The target is BolA, a bacterial DNA-binding transcriptional regulator: MTTTTTRKDSIQSKLLHALAPVHLDVENESRMHSVPVGSETHFKVLVVSEAFRGLSPVERHRRVNEILREEFRAGLHALTIRAMTPDEWERQGGAGFQSPACLGGSKADPGAKSG

The starting design is a 65-residue minibinder: SENRAFSRSIFNAVYNGEIDPEDLNDKELDEFEAILDEDPEFLKEFSPRFLRALRRYIRRRKRRR

Folding the sequences together gives this model.
């Protein structure tokens, strides 16, 4: 067992335990803000979990915030969250990986010539 | 406070269009207004048009409580 734990590791561990995600990405974004070098105050998380099924977007954000409550108390200042179900992830990720201009016949297409 | 930090993450999601501000609870609305008044460094990342619209919306929403 390692004895060194960064906030990134703590966030990762807590989200894995609480949500059993099929995909999890945790990135320290602190240096993109006006904070000291080495800070662990700003993170971005992408969490793909079946546990989000049936939850509204705001409920998903609340769930992640609650799971990470101790991190916020310890100095986590801001979190950017992308929270989706596996179906939503596959629809987005699988559709976008080949970079087609339109996948599945976009409706509210902004169009190349509007305007 | 942790409520302020929670609300910064939700603030990002409202800006990105992922969360409908109608779904915010009263505590979150209060924290959003506090962010708008007190956190200029965080606010630098958002368009002034969005911030003005959000401030107006929050004040309207709080009158409905």
């Amino acid at each position: 067992m390692t004895t060194t734990t960064t906030r990134k590791d703590s966030i990762q561990s807590k989200l894995l335990h609480a949500l059993a995600p099929v995909h999890l990405d945790v990135e320290n974004e602190s240096r993109m803000h006006s904070v000291p070098v080495g800070s662990e105050t700003h993170f971005k998380v992408l969490v793909v979990s079946e546990a989000f099924r049936g939850l509204s977007p705001v409920e998903r954000h609340r769930r992640v915030n609650e799971i990470l409550r101790e991190e916020f108390r310890a100095g986590l200042h801001a979190l950017t969250i992308r929270a989706m179900t596996p179906d939503e992830w596959e629809r987005q990720g699988g559709a976008g990986f080949q970079s087609p201009a339109c996948l599945g016949g976009s409706k509210a297409d902004p169009g190349a010539k509007s305007g | 406070s942790e409520n302020r930090a929670f609300s910064r993450s939700i603030f990002n999601a409202v800006y990105n269009g992922e969360i409908d501000p109608e779904d915010l609870n009263d505590k979150e609305l209060d924290e959003f207004e506090a962010i708008l008044d007190e956190d200029p460094e965080f606010l630098k990342e958002f368009s002034p048009r969005f911030l003005r619209a959000l401030r107006r919306y929050i004040r309207r929403r709080k009158r409905r409580r």

The site on BolA combines a helical face (P57, V58, H61, R62, N65, E66, R69, F72, R73) with a loop and strand running from L76 to R82, plus H33 and H42. All structures and binding effects here are computed, and only experiments could confirm them. Each mutant carries substitutions in the binder and is compared with the parent, the best design up to that point.

## Positions 2 and 28

What happens with E2Y in helix 1 and E28G in helix 2? The result is a large predicted loss. The parent's E2 forms salt bridges with the target's R69 and R73, and its E28 with the target's R62. Tyrosine packs against BolA's N65, E66 and R69, glycine makes no lasting contact, and the binder shifts. Giving up those charge pairs is a plausible cause.

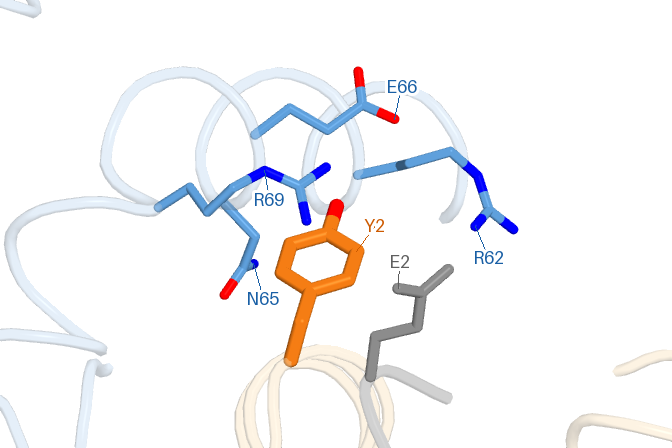
E2Y near the target's R62, N65, E66 and R69, with the old binder overlaid on the new pose (old side chain gray, new orange, target residues blue). Throughout, dashed lines are the polar contacts of just the one model drawn; a bond that most other predictions lack is treated as absent in the text.

## Positions 16, 25 and 45

How do N16K, N25K and E45L fare? Predicted affinity decreases. In helix 1, K16 only grazes the target's T80, while L45 in helix 3 rests on the target's H33 as the glutamate did. The loop residue K25 puts a positive charge beside BolA's R62, so repulsion may contribute.

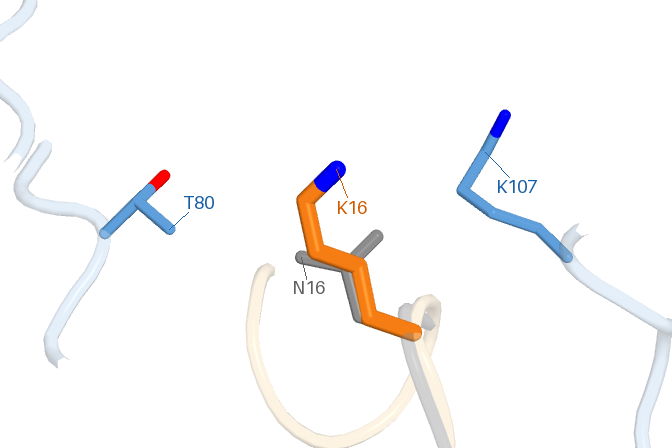
N16K with the target's T80 and K107, the old binder overlaid on the new pose.

## Positions 16 and 19

What about N16L with I19V? This mutant is a better predicted binder and becomes the parent. L16 brushes the target's T80 and G105 to K107, where asparagine had no steady partner. The smaller V19 keeps isoleucine's loop packing against BolA's P57, V58 and H61. The contacts do not clearly explain the gain, especially as the binder's E18 loses its salt bridge to the target's R82.

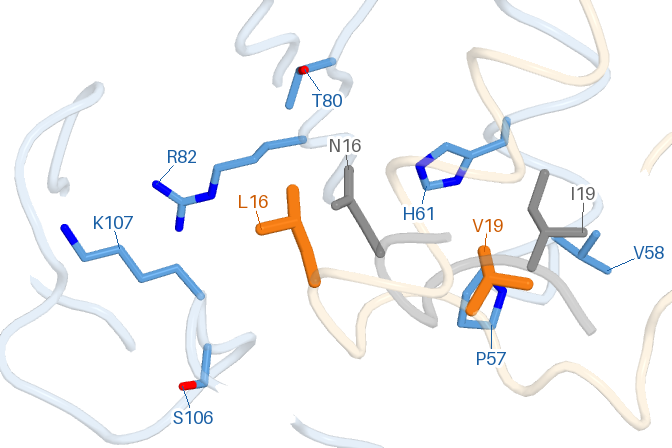
I19V and N16L with the target's P57, V58, H61, T80, R82, S106 and K107.

## Positions 18, 19 and 25

Can the binder's loops take E18N, V19P and N25R? Predicted affinity falls sharply, and no reliable binding pose emerges. Proline may distort the loop that held V19 against the target's P57, V58 and H61. The mutant also drops an acid and adds a positive charge near BolA's R62, so the cause remains open.

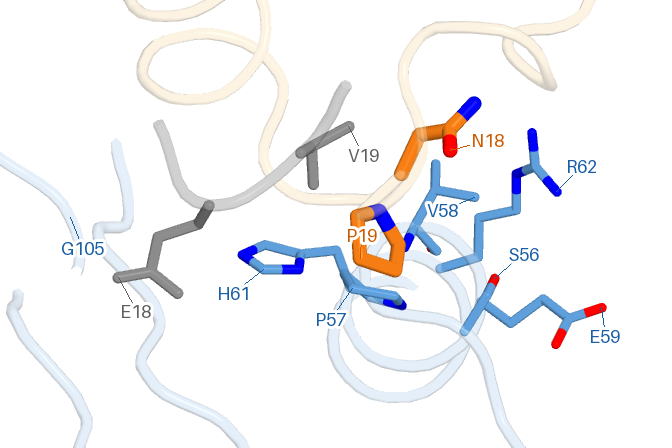
V19P and E18N overlaid on the parent's pose, near the target's P57, V58, H61 and R62.

## Positions 6 and 45

What do F6L and E45Y do? Together they are predicted to be harmful. In helix 1, leucine keeps phenylalanine's backbone hydrogen bond to the target's N65 and its packing on N65 and F72, but no longer reaches E66 or R69. Y45 trades a hydrogen bond to BolA's H33 for packing. Either change could matter.

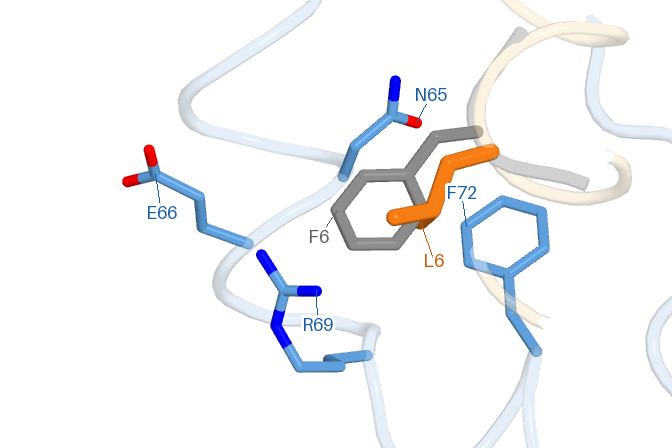
F6L with the target's N65, E66, R69 and F72.

## Positions 17 and 28

How does G17F with E28R compare? It is a far poorer predicted binder, with no dependable pose. Arginine replaces the acid that paired with the target's R62, probably turning attraction into repulsion. The binder's G17 has no steady target contact, but its loop may need glycine's flexibility.

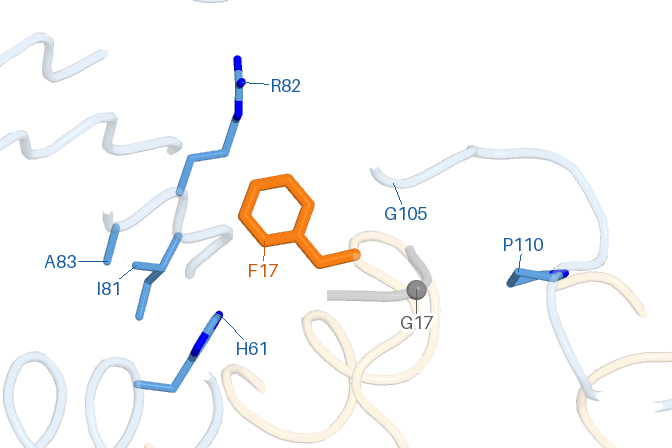
G17F overlaid on the parent's pose, near the target's H61, I81, R82 and A83.

## Positions 28 and 42

What follows from E28W and F42T? They bring a large predicted loss. Tryptophan cannot form the salt bridge to the target's R62 and merely skims V58. In helix 3, T42 loses phenylalanine's light touch on BolA's H77 and A78. The binder shifts, and its F6 gives up the backbone hydrogen bond to the target's N65.

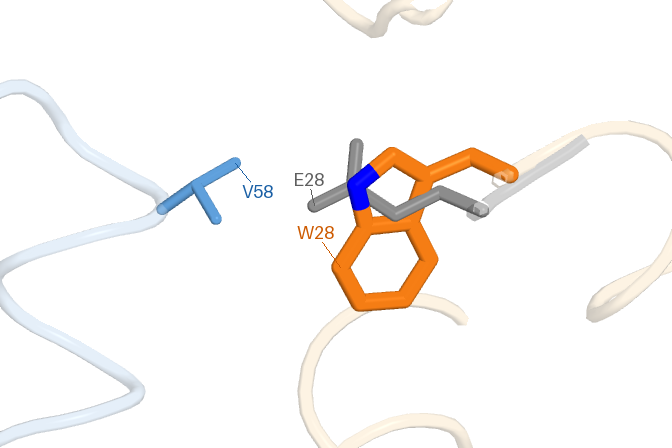
E28W with the target's V58, the old binder overlaid on the new pose.

## Positions 8 and 45

Does the binder accept R8N and E45I? Predicted affinity decreases steeply, and the model cannot place the binder with confidence. In helix 1, the parent's R8 packs on the target's H77 and hydrogen-bonds to its backbone, a reach that asparagine probably lacks. Isoleucine's side chain also cannot reproduce E45's hydrogen bond to BolA's H33.

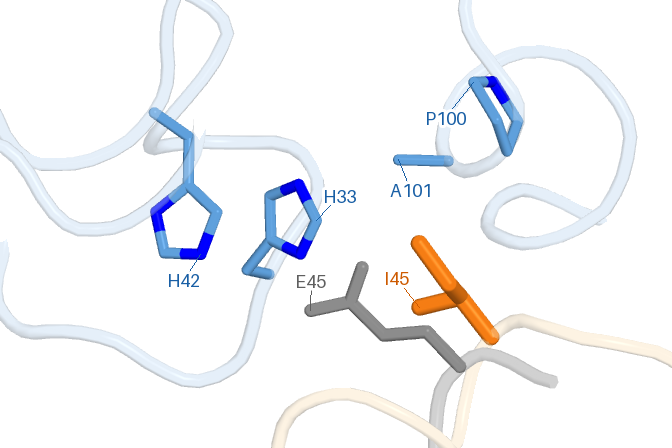
E45I with the target's H33, H42, P100 and A101.

## Positions 10 and 47

What is the effect of I10N and S47Y? The pair is predicted to be very harmful, leaving no convincing pose. The binder's I10 only brushes the target's H61, R62 and N65, and its loop residue S47 has no steady partner, so the contacts explain little. A polar residue at position 10 might unsettle the binder's own core.

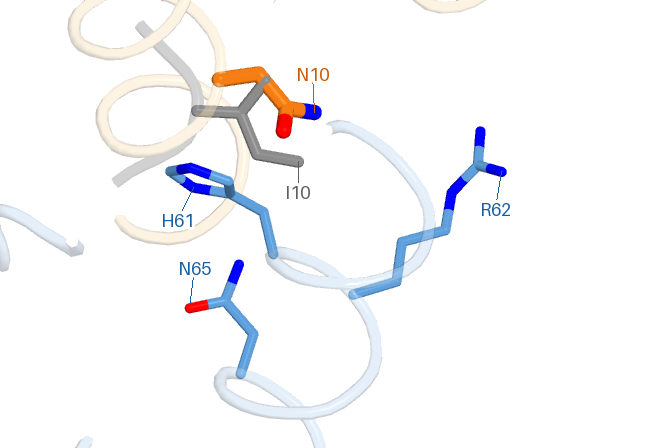
I10N with the target's H61, R62 and N65.

## Positions 6 and 9

How does helix 1 respond to F6M and S9T? They give a predicted gain, and both are carried forward. Flexible M6 keeps the backbone hydrogen bond to the target's N65 and packs on N65, R69 and F72, though no longer on E66. Serine hydrogen-bonded to BolA's N65, whereas T9 bonds to the backbone of L79 and packs against N65, L79 and I81. The pose shifts, and threonine's extra methyl group may improve the fit against the strand, although neither substitution is tested alone.

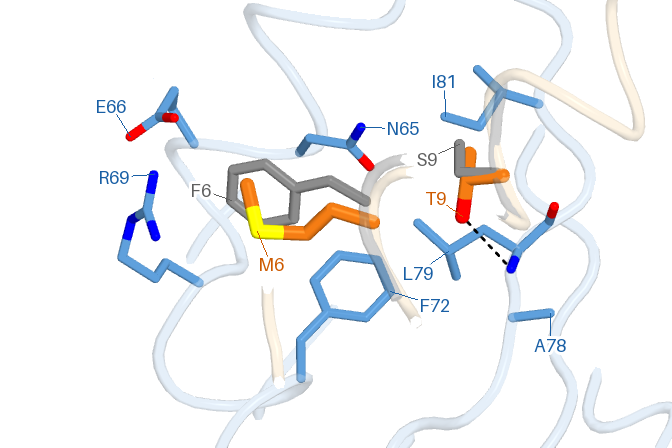
F6M and S9T with the target's N65, E66, R69, F72, A78, L79 and I81.

## Positions 8, 13 and 28

What comes of R8M, A13R and E28R? Predicted binding is much weaker, with no trustworthy pose. Methionine cannot make R8's hydrogen bonds to the target's H77. A bulky arginine replaces the small helix 1 alanine lying against BolA's H61, and position 28 reverses its charge opposite BolA's R62. Any of these could be responsible.

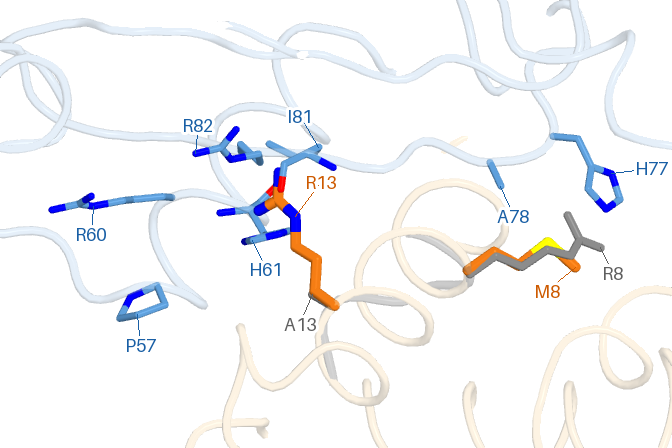
R8M and A13R overlaid on the parent's pose, near the target's H61, H77, A78 and R82.

## Positions 2, 5 and 58

Where do E2P, A5G and I58V lead? Predicted affinity increases, making this mutant the parent. P2 gives up the salt bridges to the target's R69 and R73 and packs against R69, F72 and R73. Proline is often comfortable at the start of a helix, and an acid here now looks dispensable.

G5 only brushes BolA's F72 and H77, where alanine packed, while the binder's R8 gains contact with the target's A78. Position 58, in helix 4, makes no steady target contact before or after. The gain cannot be assigned to one substitution.

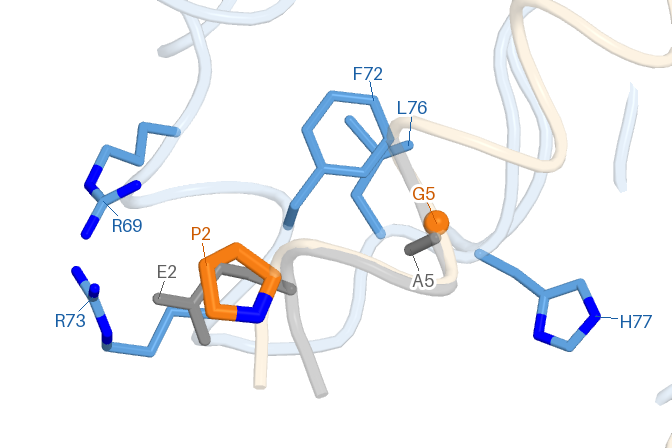
E2P and A5G with the target's R69, F72, R73, L76 and H77, the old binder overlaid on the new pose.

## Positions 28 and 49

What do E28Q and R49Q change? They cause a large predicted loss, and no reliable pose remains. Glutamine is about the size of glutamate but lacks the charge to pair with the target's R62. Since the binder's R49, in helix 4, has no steady target contact, the missing charge at 28 is the likelier explanation.

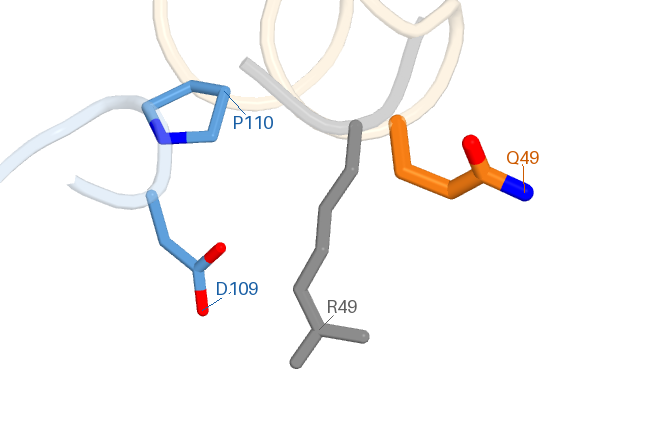
R49Q overlaid on the parent's pose, with the target's D109 and P110.

## Positions 2 and 28, with arginine

How do P2R and E28R perform? The mutant is a much poorer predicted binder and has no convincing pose. In the parent, position 2 lies against the target's R69 and R73, and position 28 pairs with its R62. Both new arginines would therefore face like charges.

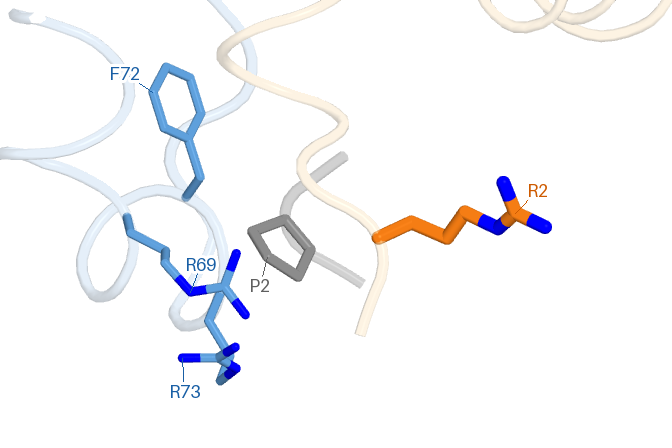
P2R overlaid on the parent's pose, with the target's R69, F72 and R73.

## Positions 8, 9 and 54

What about R8Q, T9Q and L54T? Predicted affinity drops substantially. Q8 loses arginine's hydrogen bonds to the target's H77. Q9 bonds to BolA's H61 and N65 instead of the L79 backbone, and as the pose shifts, the binder's N12 loses its own bond to that backbone. A looser hold on this loop and strand may be the cause, though position 54, away from the interface in helix 4, could affect folding.

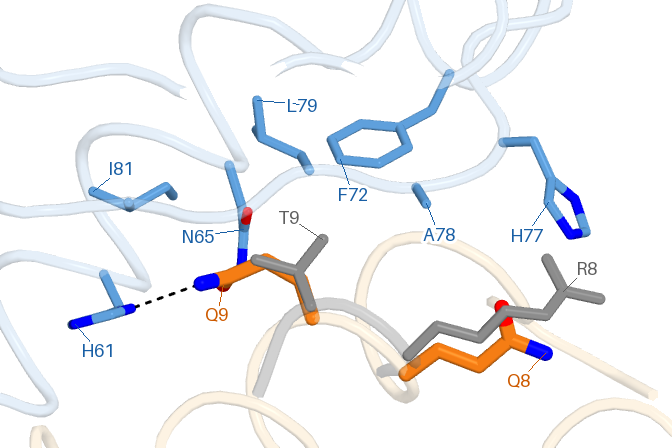
T9Q and R8Q with the target's H61, N65, F72, H77, A78, L79 and I81.

## Positions 19, 28 and 45

Is there room for V19Q, E28A and E45Q? The combination is predicted to be very harmful, and the binder's placement becomes uncertain. Polar glutamine seems ill suited to valine's spot on the target's P57, V58 and H61. The mutant also removes the acids that paired with BolA's R62 and H33.

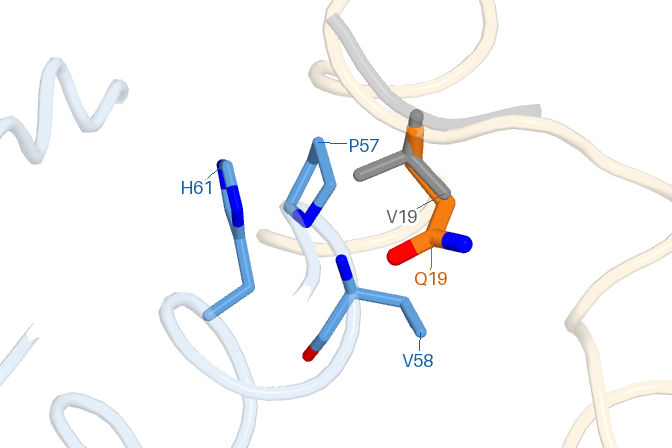
V19Q overlaid on the parent's pose, with the target's P57, V58 and H61.

## Positions 9 and 17

How do T9V and G17N turn out? They produce a large predicted loss. Valine resembles threonine in shape and still packs on the target's N65, L79 and I81, adding F72, but it has no hydroxyl to bond with the L79 backbone. The pose shifts. That missing bond may matter, but so may the loop glycine, even though position 17 has no steady target contact in either design.

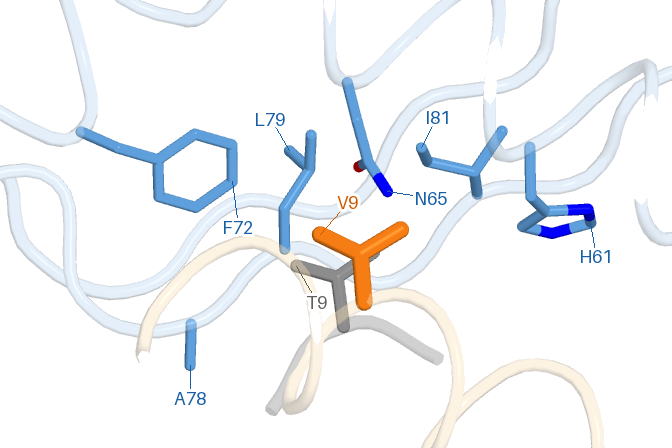
T9V with the target's H61, N65, F72, A78, L79 and I81.

## Positions 22 and 45

What happens with E22D and E45T? They are predicted to be harmless, with no clear gain, so the parent stays. In the binder's loop, D22 finds a salt bridge to the target's K113, where glutamate had no steady partner. T45 loses the hydrogen bond to BolA's H33 and only grazes it. The effects may cancel, or both may be small.

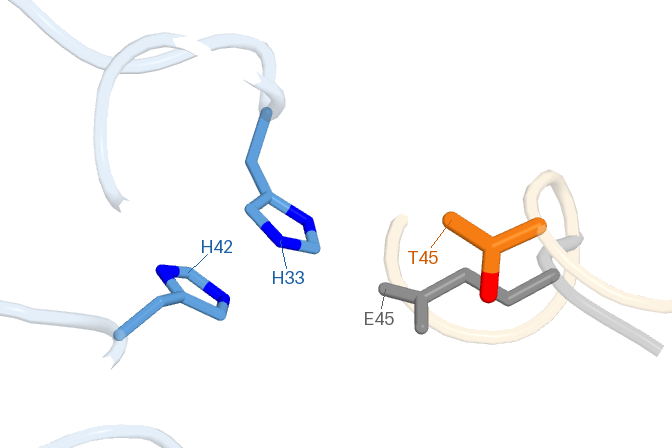
E45T with the target's H33 and H42.

## What BolA asks of a binder

The best design carries E2P, A5G, F6M, S9T, N16L, I19V and I58V. It is a far better predicted binder than the start, with a confidently modelled interface.

Its sequence is: SPNRGMSRTIFNAVYLGEVDPEDLNDKELDEFEAILDEDPEFLKEFSPRFLRALRRYVRRRKRRR

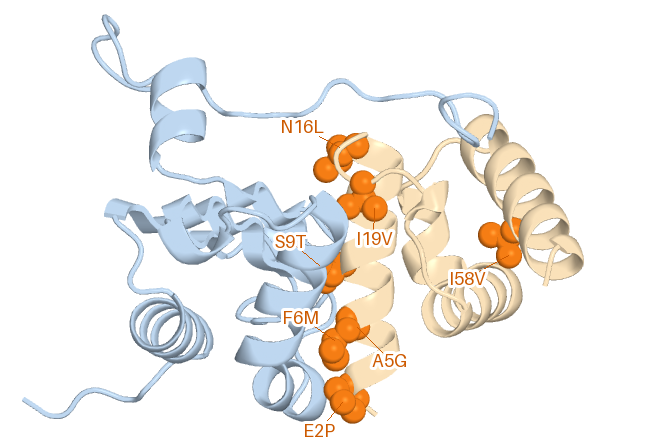
The final complex, with BolA pale blue, the binder pale orange and the side chains that differ from the start as orange spheres.

Binder helix 1 carries much of the interface. The predictions favor proline at 2 against the target's R69, F72 and R73, methionine at 6 against N65 and F72, and a small residue at 13 against H61. Along BolA's loop and strand, they favor binder hydrogen bonds from arginine at 8 to H77, and from threonine at 9 and asparagine at 12 to the L79 backbone.

Beyond that helix, they favor a compact hydrophobic residue at 19 on the target's P57, V58 and H61, and glutamate at 28 opposite R62. Every mutant that replaces the binder's E28 suffers a large predicted loss, though each has other substitutions too. The binder's E18 pairs with BolA's R82 and its D23 contacts V58 and R62, while its E45 appears more negotiable.

The predictions argue against positive charges facing BolA's arginines, against removing the hydrogen-bonding groups at binder positions 8 and 9, and, more tentatively, against replacing the binder's G17 or I10. Because substitutions always come in groups, these preferences remain inferences.